User: Which surface of the target does the binder cover?

Advisor: The target is methylated-DNA--protein-cysteine methyltransferase from Blattodea, possibly one domain of it. The 63-residue minibinder covers a long loop, an adjacent helix and a patch near the N-terminus. All structures and outcomes here come from computation rather than measurement.

User: These are the sequences.

Target: MVCEKAVEVFTVISPIGEMIMKICPQGLHSLSQSDYICDTNFHPQERQDVVLIGKESGNDKVQKHVEDCIDWLNVYFTNVRHVGCMYMPEICVAREMGSFKERVWIALAKNIGPGQIVSYGELAKMVNSPGAAQAVGNAMATNPLQILVPCHRVIHSDGSLGQYARGKKNSVKNWLLEHEGLRVFNNKVAT

Starting binder: MSKYFKDEDEYLSFLSFYISVQFRKGIEFKDVEDFLAYYEARADKYDSLEDFKKAFLEYLNSL

Here is the predicted structure of the unmutated complex.
């Protein structure tokens, strides 16, 4: 199933910098930090509310999805323990329904909450594909829904963080895990 | 061509909602056909798909 609706693009400011939302009347297509944010320029602002920059949508359905995403993100950044009770933004079916990647993203988002972690191999087992840790890694690298699908919570079995956004945003992964109450020391989750 | 959807856009909206529901804890649907049957059994109670979505999310939040 492929969505043929026009996609509108929205920019928000957030504690982790600018984030880009791509939304159609059916729901959210993608959510990610602006590509320019990387380890050398990442300066988180914990007190920054998530706020839309620029114009609202003239489409009431699209605008509703924008507001839902902003509300969810604000709870994530200000009261992370409550975010699991939030209404998640609607997600468009523009991606392949039933694909391995989609099953991995759903299993991760559903079962691994704030302050929790999972290994690539464990996640592969959760989707009945033991031994598929490399394919899980590829699913993490292609995650269209930053934070909503919490690929930052997926780490190596030895406790090391691994890469985030193909290595460009490893400090963001570190920050997100610490925001969720985990301690990260020397690129590993501290026990 | 279902009698419970006005057009293809409404059906796609329902499918997107089904996908969104799968990201949540609490309720297990076997597949999209199972969720469709759930909706079809209750569709007459609601003026629109959007009203159903709102009520269903309120139900999920009550769990």
């Amino acid at each position: 199933m492929v969505c043929e609706k026009a996609v509108e693009v929205f920019t928000v400011i957030s504690p982790i910098g600018e984030m880009i939302m791509k939304i159609c009347p059916q729901g959210l297509h993608s959510l990610s930090q602006s590509d320019y944010i990387c380890d050398t320029n990442f300066h988180p602002q914990e007190r920054q509310d998530v706020v839309l920059i620029g114009k609202e949508s003239g489409n009431d359905k699209v605008q509703k999805h924008v507001e839902d995403c902003i509300d969810w993100l604000n709870v994530y950044f200000t009261n992370v323990r409550h975010v699991g009770c939030m209404y998640m933004p609607e997600i468009c079916v523009a991606r392949e329904m039933g694909s391995f990647k989609e099953r991995v993203w759903i299993a991760l988002a559903k079962n691994i909450g704030p302050g929790q972690i999972v290994s690539y191999g464990e996640l592969a087992k959760m989707v009945n594909s033991p031994g598929a840790a490399q394919a899980v890694g590829n699913a993490m690298a292609t995650n269209p829904l930053q934070i909503l699908v919490p690929c930052h919570r997926v780490i190596h079995s030895d406790g090391s963080l691994g890469q985030y956004a193909r290595g460009k945003k490893n400090s963001v992964k570190n920050w997100l895990l610490e925001h969720e109450g985990l301690r990260v020391f020397n690129n590993k989750v501290a026990t | 061509m279902s009698k419970y959807f006005k057009d293809e856009d409404e059906y796609l909206s329902f499918l997107s909602f089904y996908i969104s529901v799968q990201f949540r804890k609490g309720i297990e649907f076997k597949d999209v056909e199972d969720f469709l049957a759930y909706y079809e059994a209750r569709a007459d109670k609601y003026d629109s798909l959007e009203d159903f979505k709102k009520a269903f999310l309120e139900y999920l939040n009550s769990l």

The first mutant combines Q22W and E28L. Binder Q22 rests against target I106, and binder E28 forms a salt bridge with target K110. True or false: it binds less tightly than the start.

Advisor: True, predicted binding is far weaker, and no reliable bound arrangement emerges. Tryptophan may be too bulky, and leucine cannot form the salt bridge, but their effects cannot be separated.

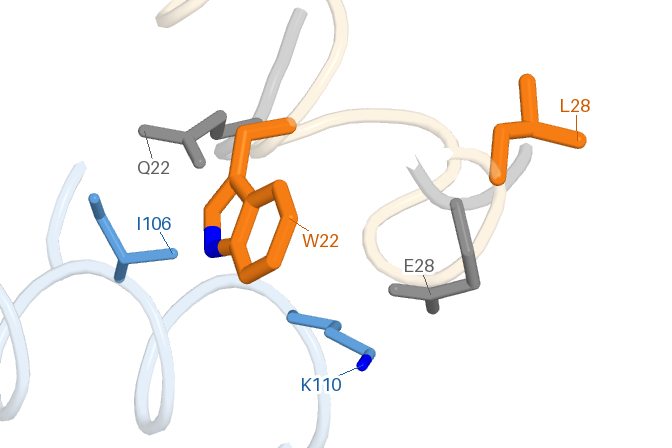
Q22W and E28L beside target I106 and K110, with old side chains gray, new ones orange and target residues blue. In every panel, a dashed line is a polar contact in that particular model; only those that persist from model to model count as bonds in the text.

User: Binder S20, in helix 1, hydrogen-bonds to the backbone of target I91. Does S20T improve binding?

Advisor: Yes, the predicted gain is large. Threonine keeps that bond and also packs against target E90, probably through its extra methyl group. Elsewhere, binder Q22 gains a backbone hydrogen bond with target K110, while binder R24 loses its bond to target M86. This becomes the working design.

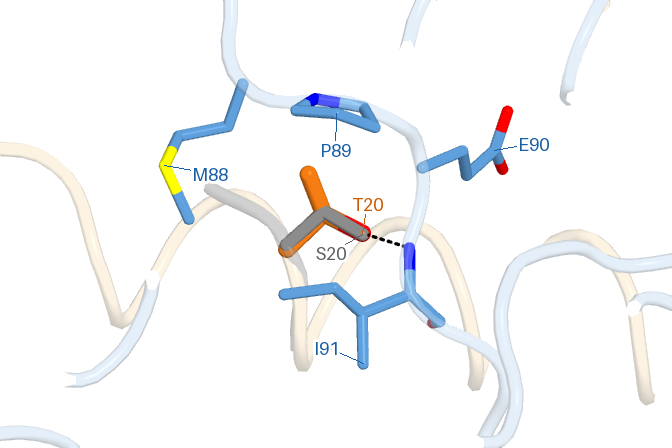
S20T beside target M88, P89, E90 and I91.

User: Binder loop residue K25 lies against target K110. If the working design acquires K25P, which way does binding move?

Advisor: Probably nowhere; the prediction stays flat. Proline also rests on K110, so the lysine's charge seems dispensable. K25 stays.

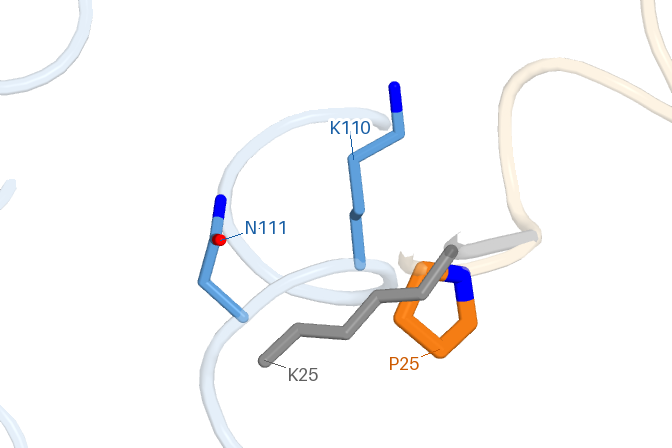
K25P near target K110 and N111.

User: Binder L12, in helix 1, packs against target M1, C3 and Q26. Any binding penalty from L12S?

Advisor: Yes, a large predicted penalty. Serine only grazes Q26, and binder L15 and I19 lose contact with target V93. A small polar side chain probably leaves this patch unfilled, loosening the helix's fit.

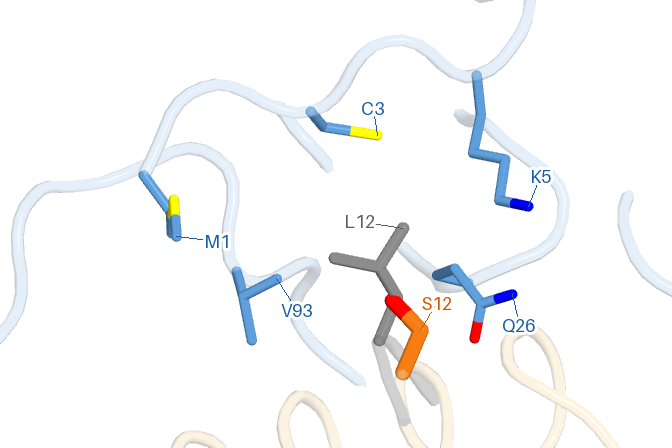
L12S near target M1, C3, K5, Q26 and V93.

User: Binder E58, in helix 3, just brushes target Y87. Tighter or looser after E58Y?

Advisor: Looser, in the prediction. Tyrosine makes equally little contact with Y87, so the contacts do not explain the loss. E58 stays.

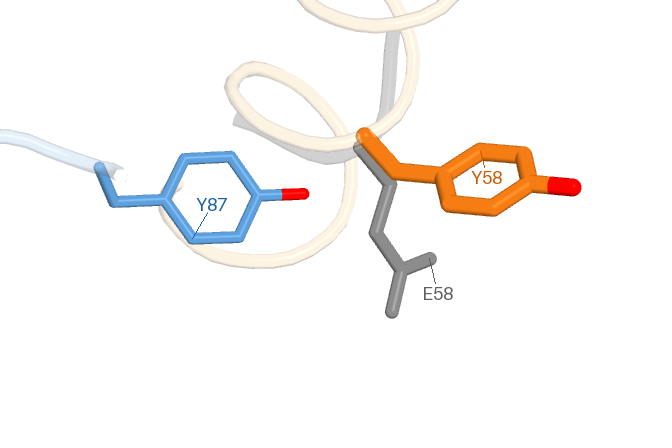
E58Y near target Y87.

User: Next come I19L and N61R together. Binder I19 packs against target I91, V93 and M97, and binder N61 against target Y87. True or false: this mutant binds less tightly than the working design.

Advisor: False; it is predicted to bind more tightly. L19 keeps I91 and V93 and trades M97 for target E102. R61 keeps Y87 and adds a hydrogen bond to the backbone of target C85. Leucine's shape or arginine's reach could help, but this comparison credits neither alone. Both join the working design.

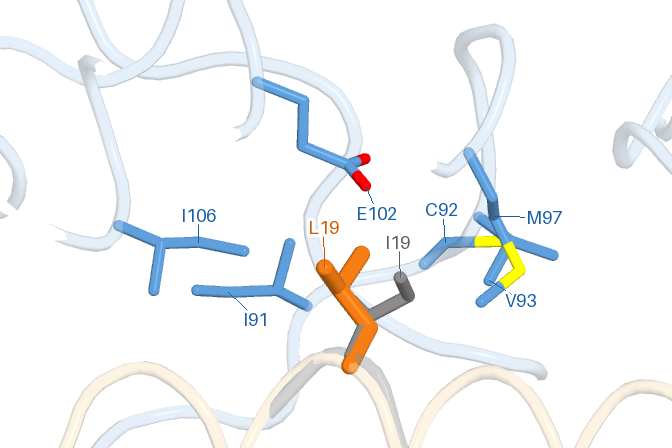
I19L among target I91, C92, V93, M97, E102 and I106.

User: Back at binder L12, which sits on target M1, C3 and Q26, does L12Q improve binding?

Advisor: No, it makes predicted binding much worse. Glutamine only skims target Q26 and V93, and binder Y11 loses target M1. Glutamine is close to leucine in size, so the patch seems to need nonpolar character as well as bulk.

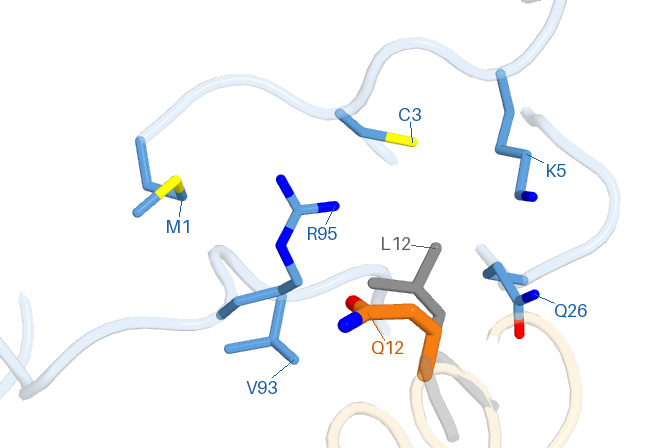
L12Q near target M1, C3, K5, Q26, V93 and R95.

User: Binder R61 bonds to the backbone of target C85 and leans on target Y87. Supposing R61T, which way does binding go?

Advisor: It is expected to stay level. Threonine keeps Y87 without the hydrogen bond, and binder K25 picks up target N111. That bond appears unnecessary here, which hints that L19 matters more in the earlier pair. R61 stays.

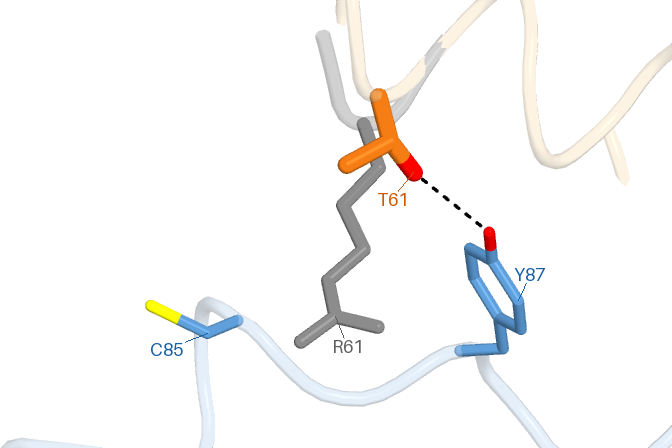
R61T beside target C85 and Y87.

User: Binder E8 touches target M1, and binder L12 covers M1, C3 and Q26. Any penalty from E8R with L12G?

Advisor: Yes, a heavy one in the model. R8 hardly reaches target E4, and G12 hardly reaches Q26. Binder D9 loses its backbone hydrogen bond with Q26 and binder Y11 loses M1, though binder K25 gains target N111. Removing the leucine side chain is a plausible cause, but E8R may contribute.

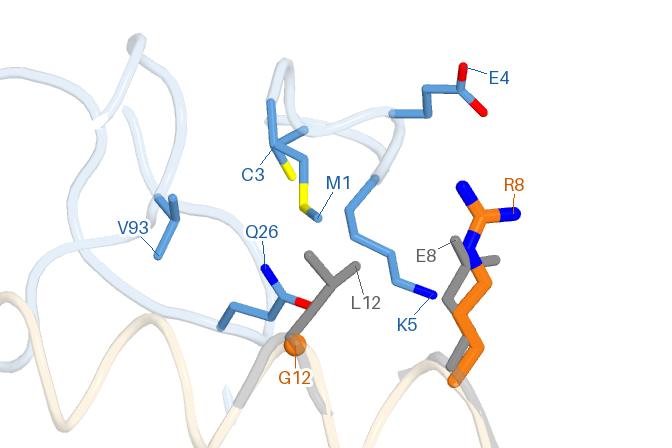
E8R and L12G near target M1, C3, E4, K5, Q26 and V93.

User: Binder R24, in the loop after helix 1, rests on target Y87. Tighter or looser after R24Y?

Advisor: Tighter, by prediction. Tyrosine packs against target M88 and hydrogen-bonds to its backbone, while binder R61 gains bonds to the backbone of target G84 and M86. A rigid ring with a polar tip seems to suit a loop offering both nonpolar surface and exposed backbone. Y24 enters the working design.

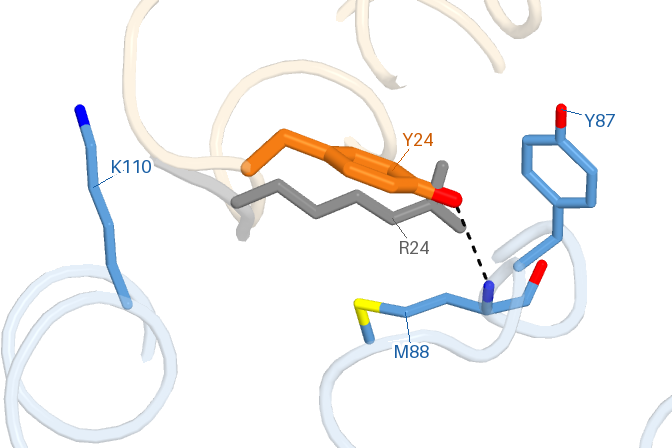
R24Y near target Y87, M88 and K110.

User: Binder D44, in helix 2, has no lasting contact with the target. True or false: the D44S mutant binds less tightly.

Advisor: False; computed binding is roughly equal. Serine makes no lasting contact either, probably because the position lies away from the interface. D44 stays.

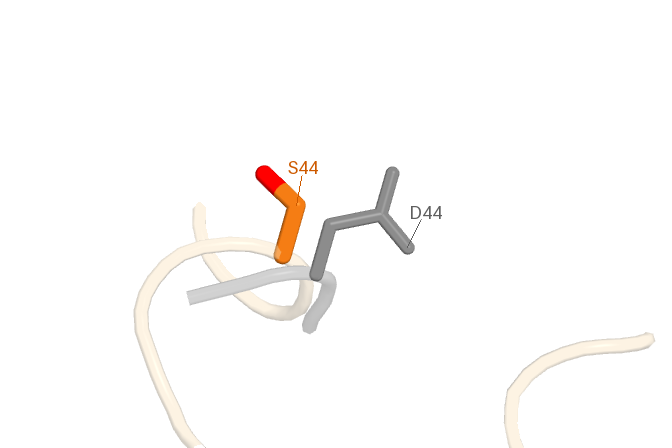
D44S, with no target residue close enough to draw.

User: Binder D9 has a salt bridge with target K5 and a backbone hydrogen bond with Q26, while binder L12 packs on target M1, C3 and Q26. Does D9R with L12H improve binding?

Advisor: No, predicted binding is worse. R9 lacks the salt bridge and only grazes Q26, H12 keeps just C3, and binder Y11 loses M1. Either the reversed charge or the reduced packing could be responsible. Neither substitution is kept.

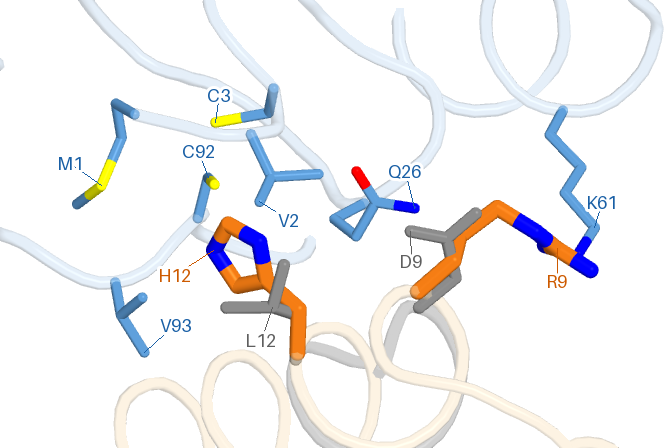
D9R and L12H near target M1, V2, C3, Q26, K61, C92 and V93.

User: Binder loop residue I27 makes no consistent target contact. Where would I27V send binding?

Advisor: Most likely nowhere; it is modelled as about the same. Valine only brushes target K110, apparently too lightly to matter. I27 stays.

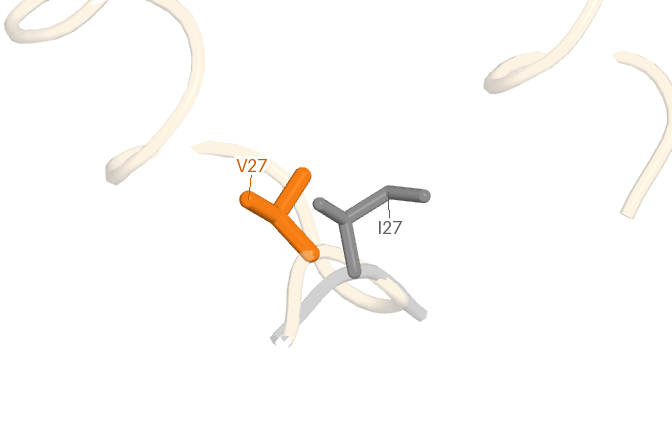
I27V, with no target residue near enough to show.

User: Binder K25 still lies against target K110. Any penalty from K25P in the current working design?

Advisor: None is predicted, and no bonus either. Proline now makes only glancing contact with K110, and binder R61 gains a bond to the backbone of target C85. The loop again seems to tolerate proline without benefiting, so K25 remains.

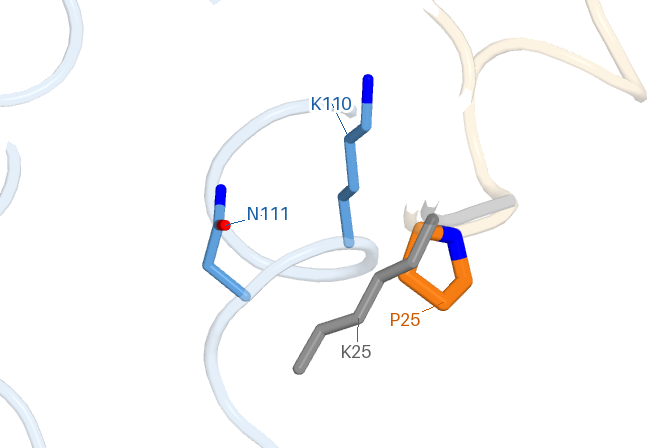
K25P beside target K110 and N111.

User: Binder V21, in helix 1, has no regular contact with the target. Tighter or looser after V21I?

Advisor: Neither, really, in the prediction. Isoleucine has no regular contact either, so its extra carbon probably adds nothing to the interface. The bond from binder R61 to target C85 appears here too. V21 stays.

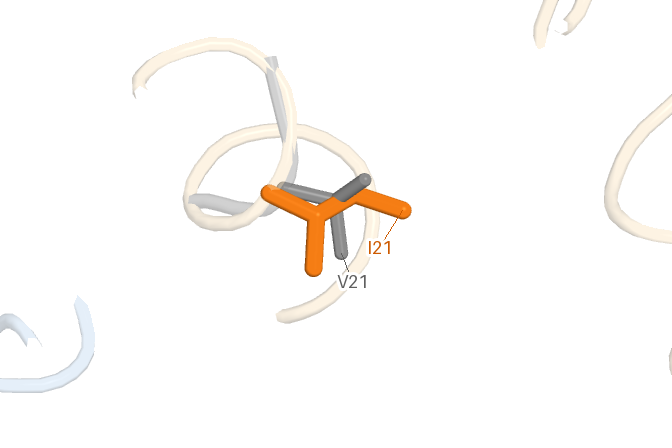
V21I, with no target residue within drawing range.

User: Binder L36, in helix 2, also lacks a stable target contact. True or false: L36Y weakens binding.

Advisor: False; expected binding is about equal. Tyrosine does not engage the target either, so its ring and hydroxyl presumably find no partner there. L36 stays.

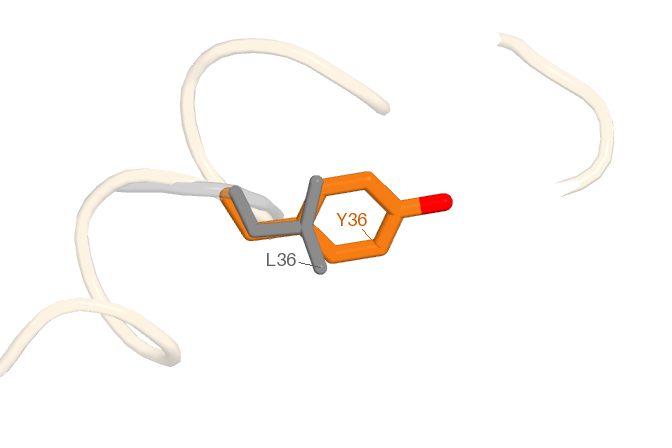
L36Y, with no target residue nearby to draw.

User: Binder Y24 packs against target M88 and hydrogen-bonds to its backbone. Does Y24F improve binding?

Advisor: No, it makes predicted binding worse. Phenylalanine keeps the packing but loses the hydrogen bond, and binder R61 loses its bond to target M86. Only the hydroxyl differs, which suggests that it helps anchor the binder to this loop. Y24 stays.

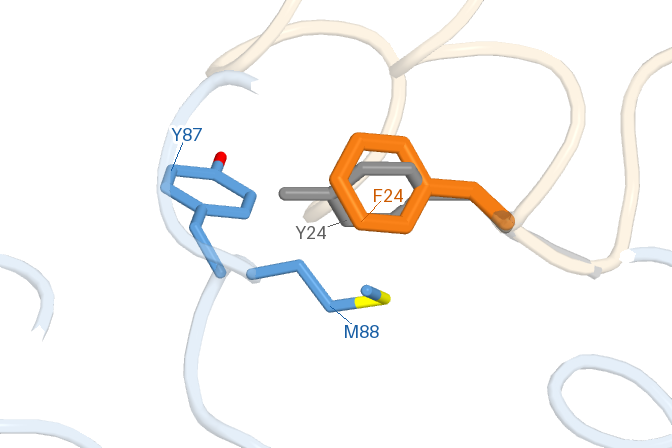
Y24F beside target Y87 and M88.

User: Which design comes out best overall?

Advisor: The one carrying I19L, S20T, R24Y and N61R. It is predicted to bind far better than the start, with a confidently modelled interface.

Final binder: MSKYFKDEDEYLSFLSFYLTVQFYKGIEFKDVEDFLAYYEARADKYDSLEDFKKAFLEYLRSL

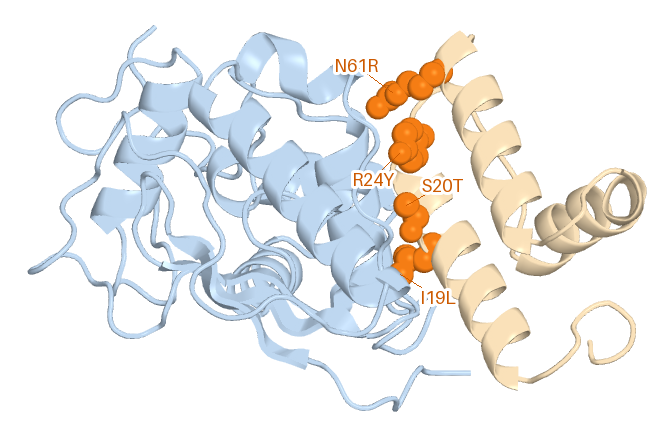
The whole final complex, with the target pale blue, the binder pale orange and the side chains that differ from the start as orange spheres.

User: So what does this target want from a binder?

Advisor: The predictions favor side chains that pack against its long loop while hydrogen-bonding to the backbone: threonine at binder position 20 for target E90 and I91, and tyrosine at 24 for target M88. Binder S16 similarly meets target C92 and V93.

They also favor nonpolar packing along helix 1, with leucine at 12 covering target M1, C3 and Q26. Leucine at 19, on target I91 and V93, is supported only as part of a pair. Binder F23 contacts target M88, I91, I106, A109 and V149, and looks central, though it is never varied.

The modelled salt bridges join binder D9, E28 and K53 to target K5, K110 and E90 respectively, but none is tested alone. Binder L57 and R61 cover target Y87, and threonine does about as well at 61 when tried before Y24 arrives.

The predictions argue against small or polar residues at binder position 12, removing the hydroxyl at 24, tyrosine at 58, and Q22W combined with E28L. The substitutions tried at 21, 25, 27, 36 and 44 make little predicted difference.